# Side-chain replacements in a minibinder for a Caballeronia glutaredoxin

The starting design is a 93-residue minibinder modelled against a glutaredoxin family protein from an unclassified Caballeronia.

Target sequence: MSQSPGAPFILYGRAWCHLCEDMRAELEPIAEQFGRAILWIDIDEDPALEARYDERVPVLMLAGVELCQYRLDANAVRAALDQG

Starting binder sequence: SILDKMIQSILDLLNDDTGGDKDAMKDFRDLMAEVRKDVIEKAGKGELSKKDISKYMDKLYAIMKKHLVSAKAKSKAETRLRKAMMRMIRLQQ

Computed backbone of the complex, before any changes:
């Protein structure tokens, strides 16, 4: 799980989602600092993801663990990166 | 109508989140009235497009920021408006 160095952040979002863009923008400098990619996944392209995340976007994952939703929690993100 | 039901769902959500703040709800009701009028007029001409979604999402977000709507309610409101407008685009076809 958290033992996979260099795992990308996965950001679940959708089109026309200002919170999703805000979270991505806030995450970018942290991800760059730690050499991690950010994979954007549009939940409307997969019915199972749409059903799971619908009115919950954005949701941020790292190595299978949900770190935060709606707003970036920079402390949670940095803590998750430090356990490597 | 479907549009009216979806707009009312958005207004109910925002009313709950803002505790019925009169200034906030006036701004939201004014925006939703603009959306209803513009969407009906454009859909009747086959002119409603994704550019209109972007326009009204921007306006909604600005008002929600102004009135300090919670992040959870912001996400729900944007999702519902997106779905309402996408449905109207599909129905005009």
């Amino acid at each position: 799980m958290s033992q996979s160095p260099g795992a990308p952040f996965i950001l679940y979002g959708r089109a026309w989602c200002h919170l999703c863009e805000d979270m991505r923008a806030e995450l970018e400098p942290i991800a760059e600092q730690f050499g991690r990619a950010i994979l954007w996944i549009d939940i409307d392209e997969d019915p199972a993801l749409e059903a799971r995340y619908d009115e919950r976007v954005p949701v941020l994952m790292l190595a299978g663990v949900e770190l935060c939703q709606y707003r970036l929690d920079a402390n949670a993100v940095r803590a998750a990166l430090d356990q490597g | 109508s479907i549009l009216d039901k979806m707009i009312q769902s958005i207004l109910d959500l925002l009313n709950d989140d803002t505790g019925g703040d009169k200034d906030a709800m006036k701004d939201f009701r004014d925006l939703m009235a603009e959306v209803r009028k513009d969407v009906i007029e454009k859909a009747g001409k086959g002119e409603l497009s994704k550019k209109d979604i972007s326009k009204y999402m921007d306006k909604l977000y600005a008002i929600m920021k102004k009135h300090l709507v919670s992040a959870k309610a912001k996400s729900k409101a944007e999702t519902r408006l997106r779905k309402a407008m996408m449905r109207m685009i599909r129905l005009q076809q």

The binder meets the target through helices 3 and 4. Helix 3 lies against target W16, H18 and L19 and reaches D22. Helix 4 runs from target Y70 and R71, past the loop bearing D54 and E55, to R14 and W16. All structures and binding effects here are computed predictions that experiments would have to confirm. Each variant is compared with the parent sequence, meaning the best design up to that point.

## 1. S54F and K83R

The calculation strongly disfavors S54F combined with K83R. On binder helix 3, F54 rests against target W16, which the serine only grazes. On helix 4, K83 forms salt bridges with target E50 and D54, whereas R83 pairs with D54 and E55 and approaches target R14. Repulsion between the arginines may contribute, but the two replacements cannot be separated.

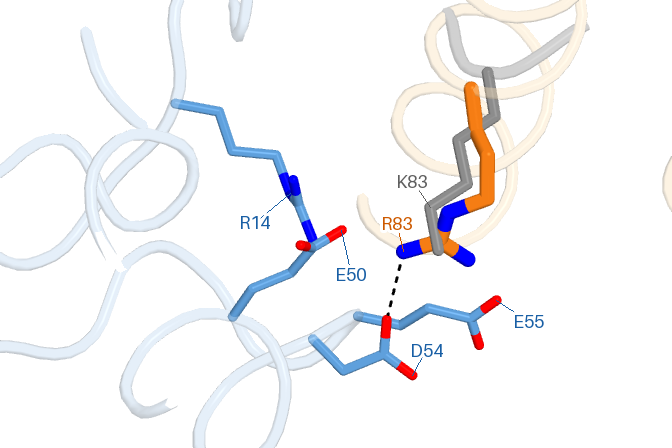
K83R near target R14, E50, D54 and E55, with the old side chain gray, the new one orange and target residues blue. Only one of the repeated predictions is pictured each time, with dashes for its possible hydrogen bonds; the discussion ignores those that don't recur across predictions.

## 2. S75Q and R82Y

S75Q with R82Y, both on helix 4, is heavily disfavored. Binder S75 hydrogen-bonds to the backbone of target E55 and V57, while Q75 lies against V57 and Y70 with neither bond. Binder Y82 keeps the contact with target W16 but gives up the arginine's salt bridge to D44. Binder A71, K74 and M86 also lose contacts, suggesting that the helix sits less snugly.

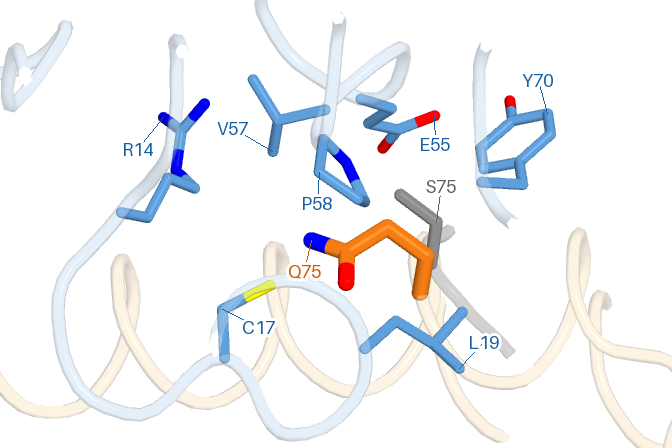
S75Q among target residues including E55, V57 and Y70.

## 3. Y61M and K72W

Pairing Y61M with K72W gives a variant that the calculation disfavors by a wide margin. Binder Y61, on helix 3, covers target H18 and L19 and hydrogen-bonds to D22. Methionine has no hydroxyl and retains only the H18 contact. On helix 4, W72 touches target Y70 just as the lysine does. The visible losses are at position 61, although the bulky tryptophan may share responsibility.

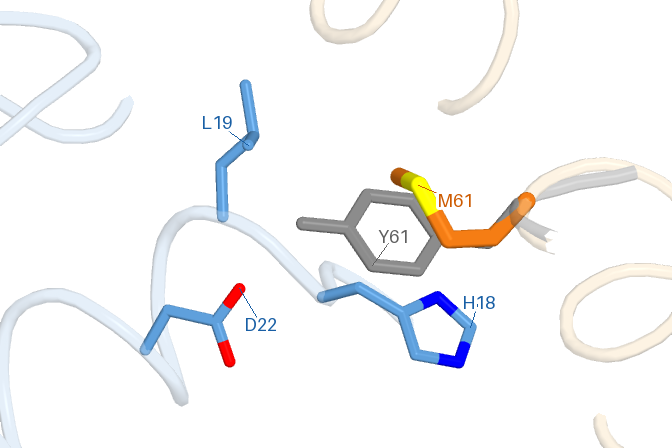
Y61M beside target H18, L19 and D22.

## 4. S75N and T79V

The helix 4 replacements S75N and T79V are strongly disfavored together. In the parent sequence, S75 bonds to the target backbone at E55 and V57, and T79 leans on E55. The variant has no reliably predicted binding position, so its contacts cannot be read. Removing both small hydroxyl side chains plausibly spoils the fit against this loop.

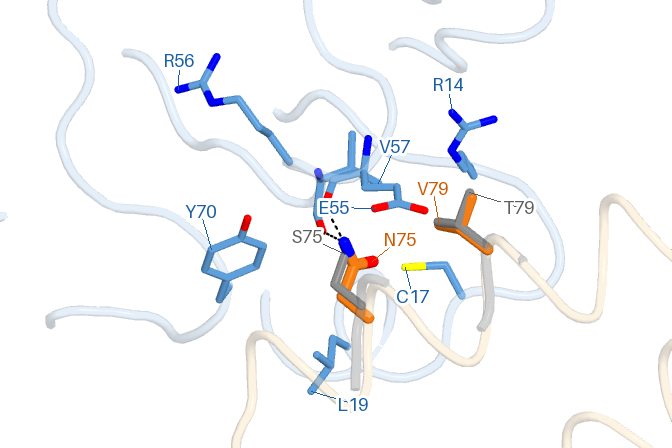
S75N and T79V near target E55, R56, V57 and Y70.

## 5. R82M

R82M is favored by the calculation. On binder helix 4, R82 touches target W16 and forms a salt bridge with D44, but also brings its positive charge close to target R14. The neutral methionine lies against both R14 and W16, and binder A71 gains a contact with target L19. Relief of the repulsion, with nonpolar contact preserved, appears to outweigh the lost salt bridge. This variant becomes the parent sequence.

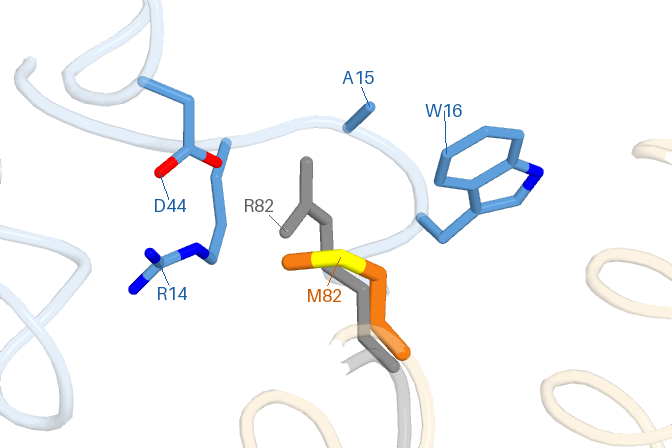
R82M beside target R14, W16 and D44.

## 6. K50P and A71L

With K50P and A71L, the calculation shows essentially no preference, and the parent sequence stays. On helix 3, P50 maintains the lysine's contact with target W16. On helix 4, L71 touches target Y70 and R71, as the alanine does, but no longer L19. Binder E78 also loses its contact with target C17 and its bond to the L19 backbone. Either these changes matter little or their effects cancel.

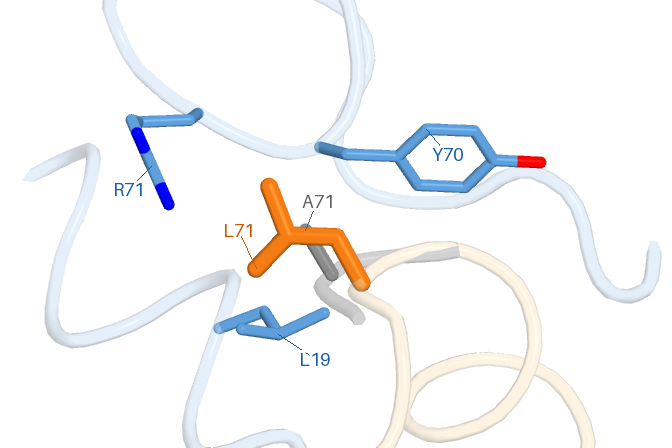
A71L near target L19, Y70 and R71.

## 7. I53F and E78K

The variant carrying I53F and E78K is sharply disfavored. In the parent sequence, I53 on helix 3 rests on target W16. E78 on helix 4 touches target C17 and hydrogen-bonds to the H18 side chain and the backbone of H18 and L19. No dependable arrangement emerges for the variant. Lysine cannot accept hydrogen bonds as a carboxylate does, which offers one explanation, but the larger F53 may also interfere.

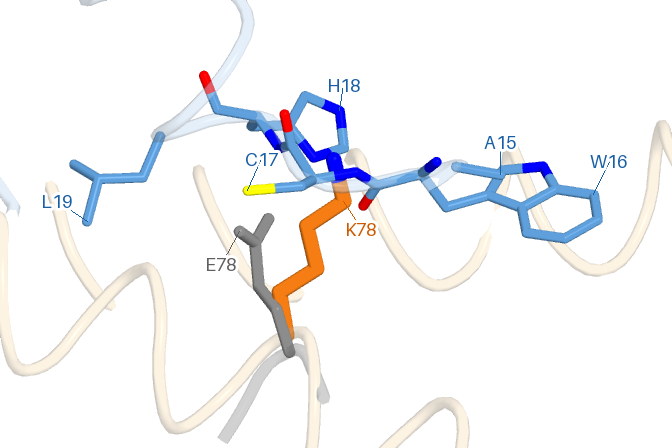
E78K, with the variant superimposed on the parent's pose, near target C17, H18 and L19.

## 8. M57Q

On its own, M57Q is strongly disfavored by the calculation. Binder M57, on helix 3, lies against target W16. Glutamine keeps that contact, adds one with H18 and hydrogen-bonds to the W16 backbone, while binder K83 also reaches W16. However, binder K50, I53 and S54 all lose their interactions with the tryptophan. The polar amide seems to gain its bond at the expense of the wider fit around this ring.

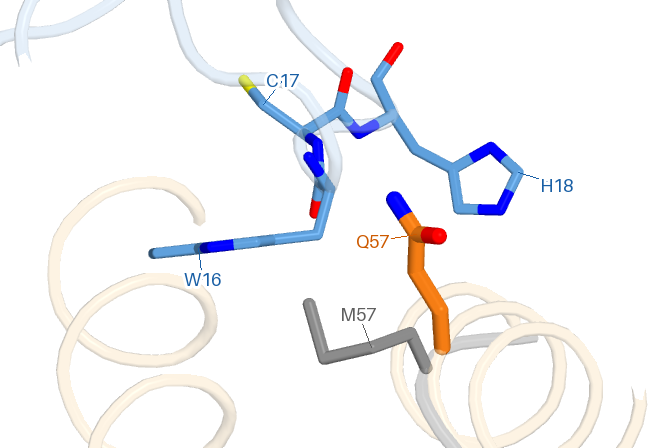
M57Q beside target W16, C17 and H18.

## 9. K72E

K72E is neither favored nor disfavored, and it is not adopted. Both side chains touch target Y70 from binder helix 4, so this contact appears indifferent to the sign of the charge. Elsewhere, binder T79 gains a contact with target R14 and binder K76 loses its salt bridge to target E55.

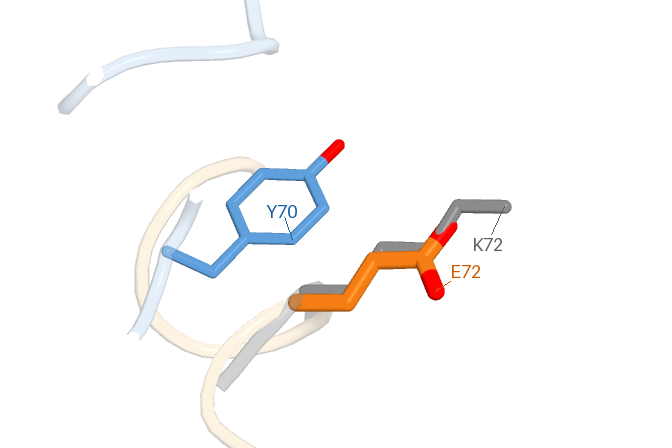
K72E next to target Y70.

## 10. E78F and T79L

Introducing E78F and T79L into helix 4 is heavily disfavored. The parent's E78 bonds to target H18 and L19, and its T79 touches target E55. The model cannot place the variant with confidence. Both new side chains are hydrophobic and unable to form those kinds of hydrogen bonds, so they probably suit this polar surface poorly.

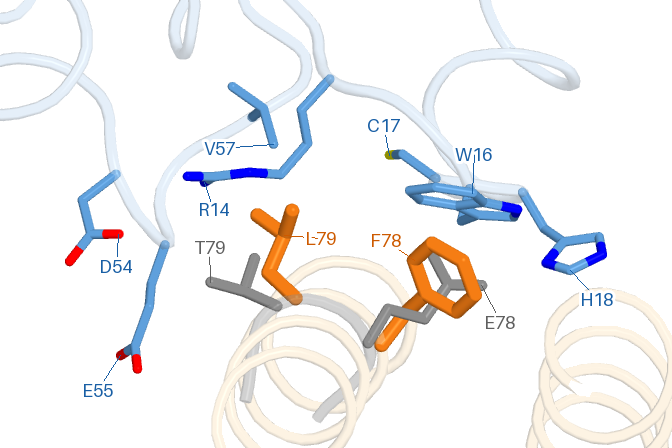
E78F and T79L, with the variant overlaid on the parent's pose, near target C17, H18 and E55.

## 11. Y61H

The calculation disfavors Y61H. Histidine on helix 3 preserves the contact with target H18 but loses the hydrogen bond to D22, presumably because it lacks the reach of tyrosine's hydroxyl. Binder A71 also parts from target Y70, and binder E78 from target C17 and L19. An aromatic ring alone does not seem sufficient here.

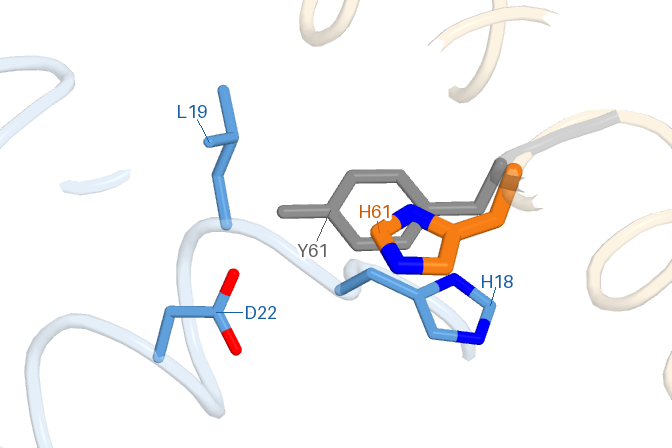
Y61H beside target H18, L19 and D22.

## 12. E78Y

E78Y alone is disfavored by a large margin. The tyrosine on helix 4 still touches target H18, but the glutamate's hydrogen bonds to H18 and L19 disappear, as does the C17 contact. Binder T79 gains a bond to target R14, while binder S54 loses one to target W16. This single replacement points to the carboxylate's hydrogen bonds as a main support of the interface.

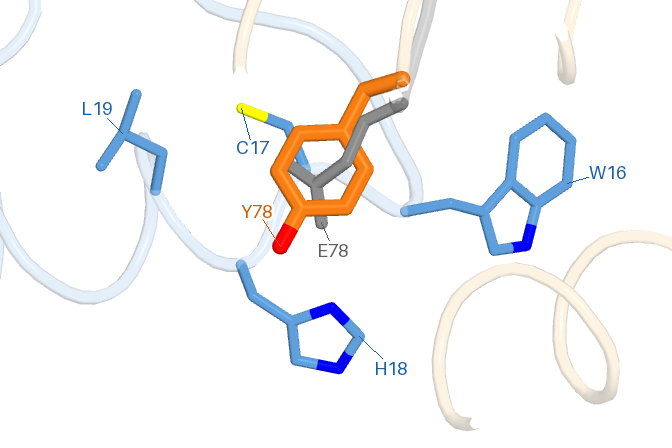
E78Y near target W16, C17, H18 and L19.

## 13. K72E and K74I

Together, K72E and K74I on helix 4 are favored by the calculation. E72 keeps the contact with target Y70, and I74 takes over the lysine's contact with target L19. Binder M57 now reaches target H18, and T79 bonds to target R14. In exchange, A71 leaves target L19 and Y70, and K76 loses its salt bridge to target E55.

Because K72E alone changes little, the gain is attributable to adding K74I, at least alongside E72. A branched hydrophobic side chain is probably a better partner for leucine than a flexible, charged one. Both replacements enter the parent sequence.

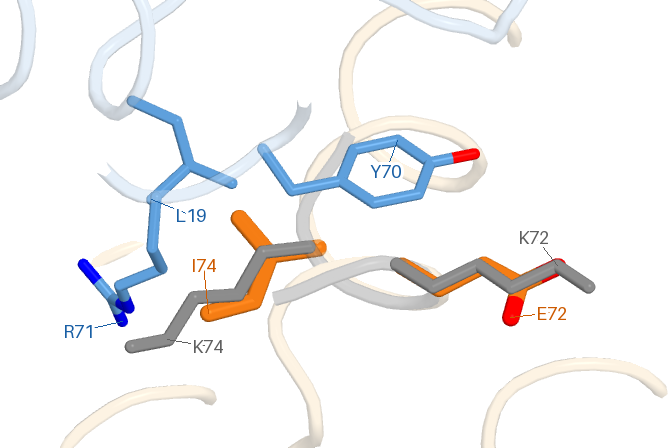
K74I and K72E beside target L19, Y70 and R71.

## 14. S75R

S75R is strongly disfavored. Arginine on helix 4 spreads across target C17, L19, V57, P58 and Y70 and keeps the bond to the V57 backbone. However, it loses serine's bond to the E55 backbone and places a positive charge near target R14. Binder T79 also loses its bond to R14, and binder R80 fits less closely against E55. As with glutamine and asparagine, a side chain larger than serine appears ill suited to this site.

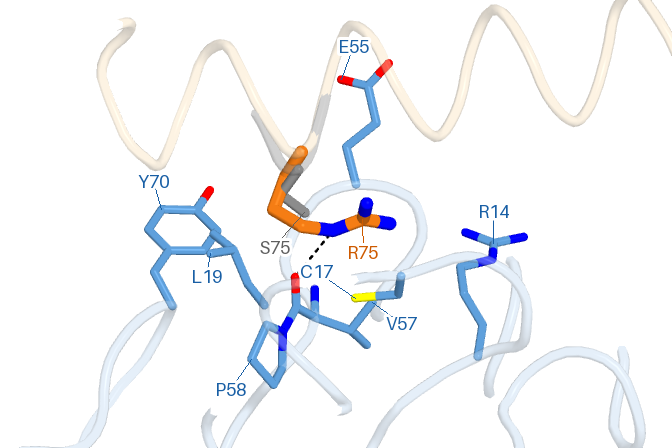
S75R among target residues including R14, L19, E55, V57 and Y70.

## 15. I53L and Y61L

The calculation disfavors the helix 3 pair I53L and Y61L. L53 touches target W16 as the isoleucine does, while L61 keeps the contact with target H18 but cannot bond to D22. Methionine and histidine at position 61 lose the same bond, making it a likely factor, though a cost from L53 is not excluded.

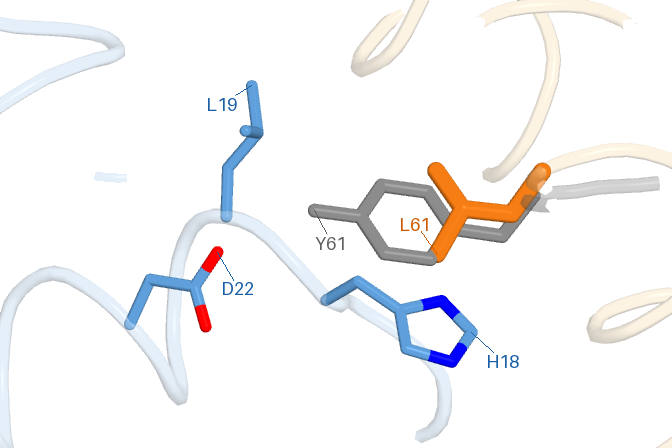
Y61L beside target H18, L19 and D22.

## 16. S54A and E78D

S54A combined with E78D is disfavored. On helix 3, alanine removes the serine's hydrogen bond to target W16. On helix 4, aspartate retains the negative charge but only skims target W16, C17 and H18, without the glutamate's bonds to H18. Binder M57 and T79 also lose their links to target H18 and R14, respectively. Aspartate is probably too short, although the two replacements may share the penalty.

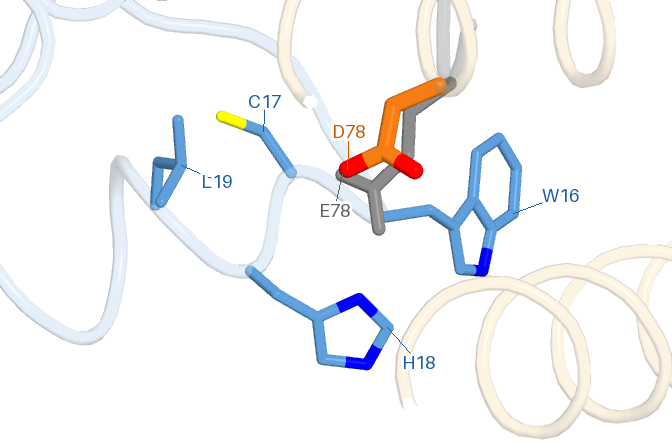
E78D near target W16, C17, H18 and L19.

## 17. I74G and S75R

I74G together with S75R is heavily disfavored by the calculation. Glycine gives up the isoleucine's contact with target L19 and may loosen helix 4. R75 touches target L19, V57 and Y70 and bonds to the V57 backbone, but again not to E55. Since S75R alone carries a large penalty, the glycine's share is unclear; removing the neighboring side chain does not rescue the arginine.

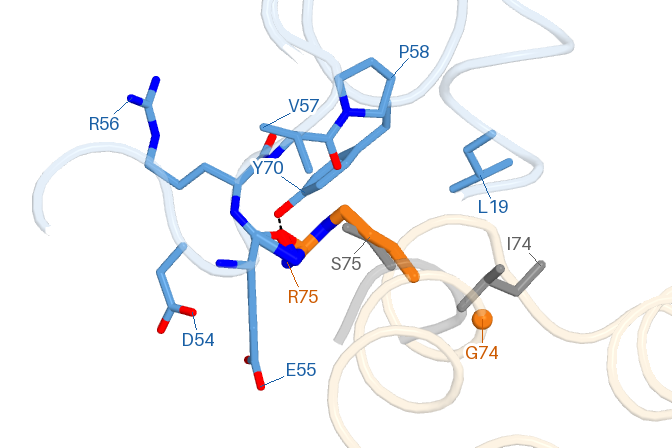
S75R and I74G near target L19, E55, V57 and Y70.

## The resulting design and what the predictions favor

The best design is variant 13, which carries K72E, K74I and R82M. The calculation strongly favors it over the starting design and predicts its interface with confidence.

Final binder sequence: SILDKMIQSILDLLNDDTGGDKDAMKDFRDLMAEVRKDVIEKAGKGELSKKDISKYMDKLYAIMKKHLVSAEAISKAETRLMKAMMRMIRLQQ

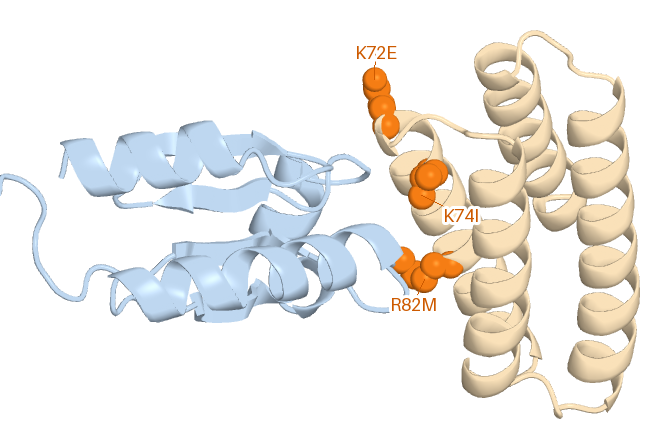
The final complex, with the target pale blue, the binder pale orange and side chains that differ from the start shown as orange spheres.

The predictions favor a few precisely placed polar side chains with nonpolar contacts around them. Binder position 78 calls for glutamate, long enough to bond to the side chain and backbone of target H18. Position 75 suits a small serine that bonds to the backbone of target E55 and V57, and position 61 suits a tyrosine that spans target H18 and D22.

Among the nonpolar positions, the calculation prefers methionine at 57 against target W16, isoleucine at 74 against L19, and methionine at 82 against R14 and W16. Binder I53, S54, D58, T79, R80 and K83 add contacts but are not tested individually. Position 72 accepts either charge, and positions 50 and 71 tolerate the one pair of replacements tried.

The changes to avoid are enlarging S75, replacing E78 or Y61, putting a polar amide at 57, and bringing a binder arginine close to target R14. Extra contacts do not improve predicted binding when they displace the interactions that hold the helices in position.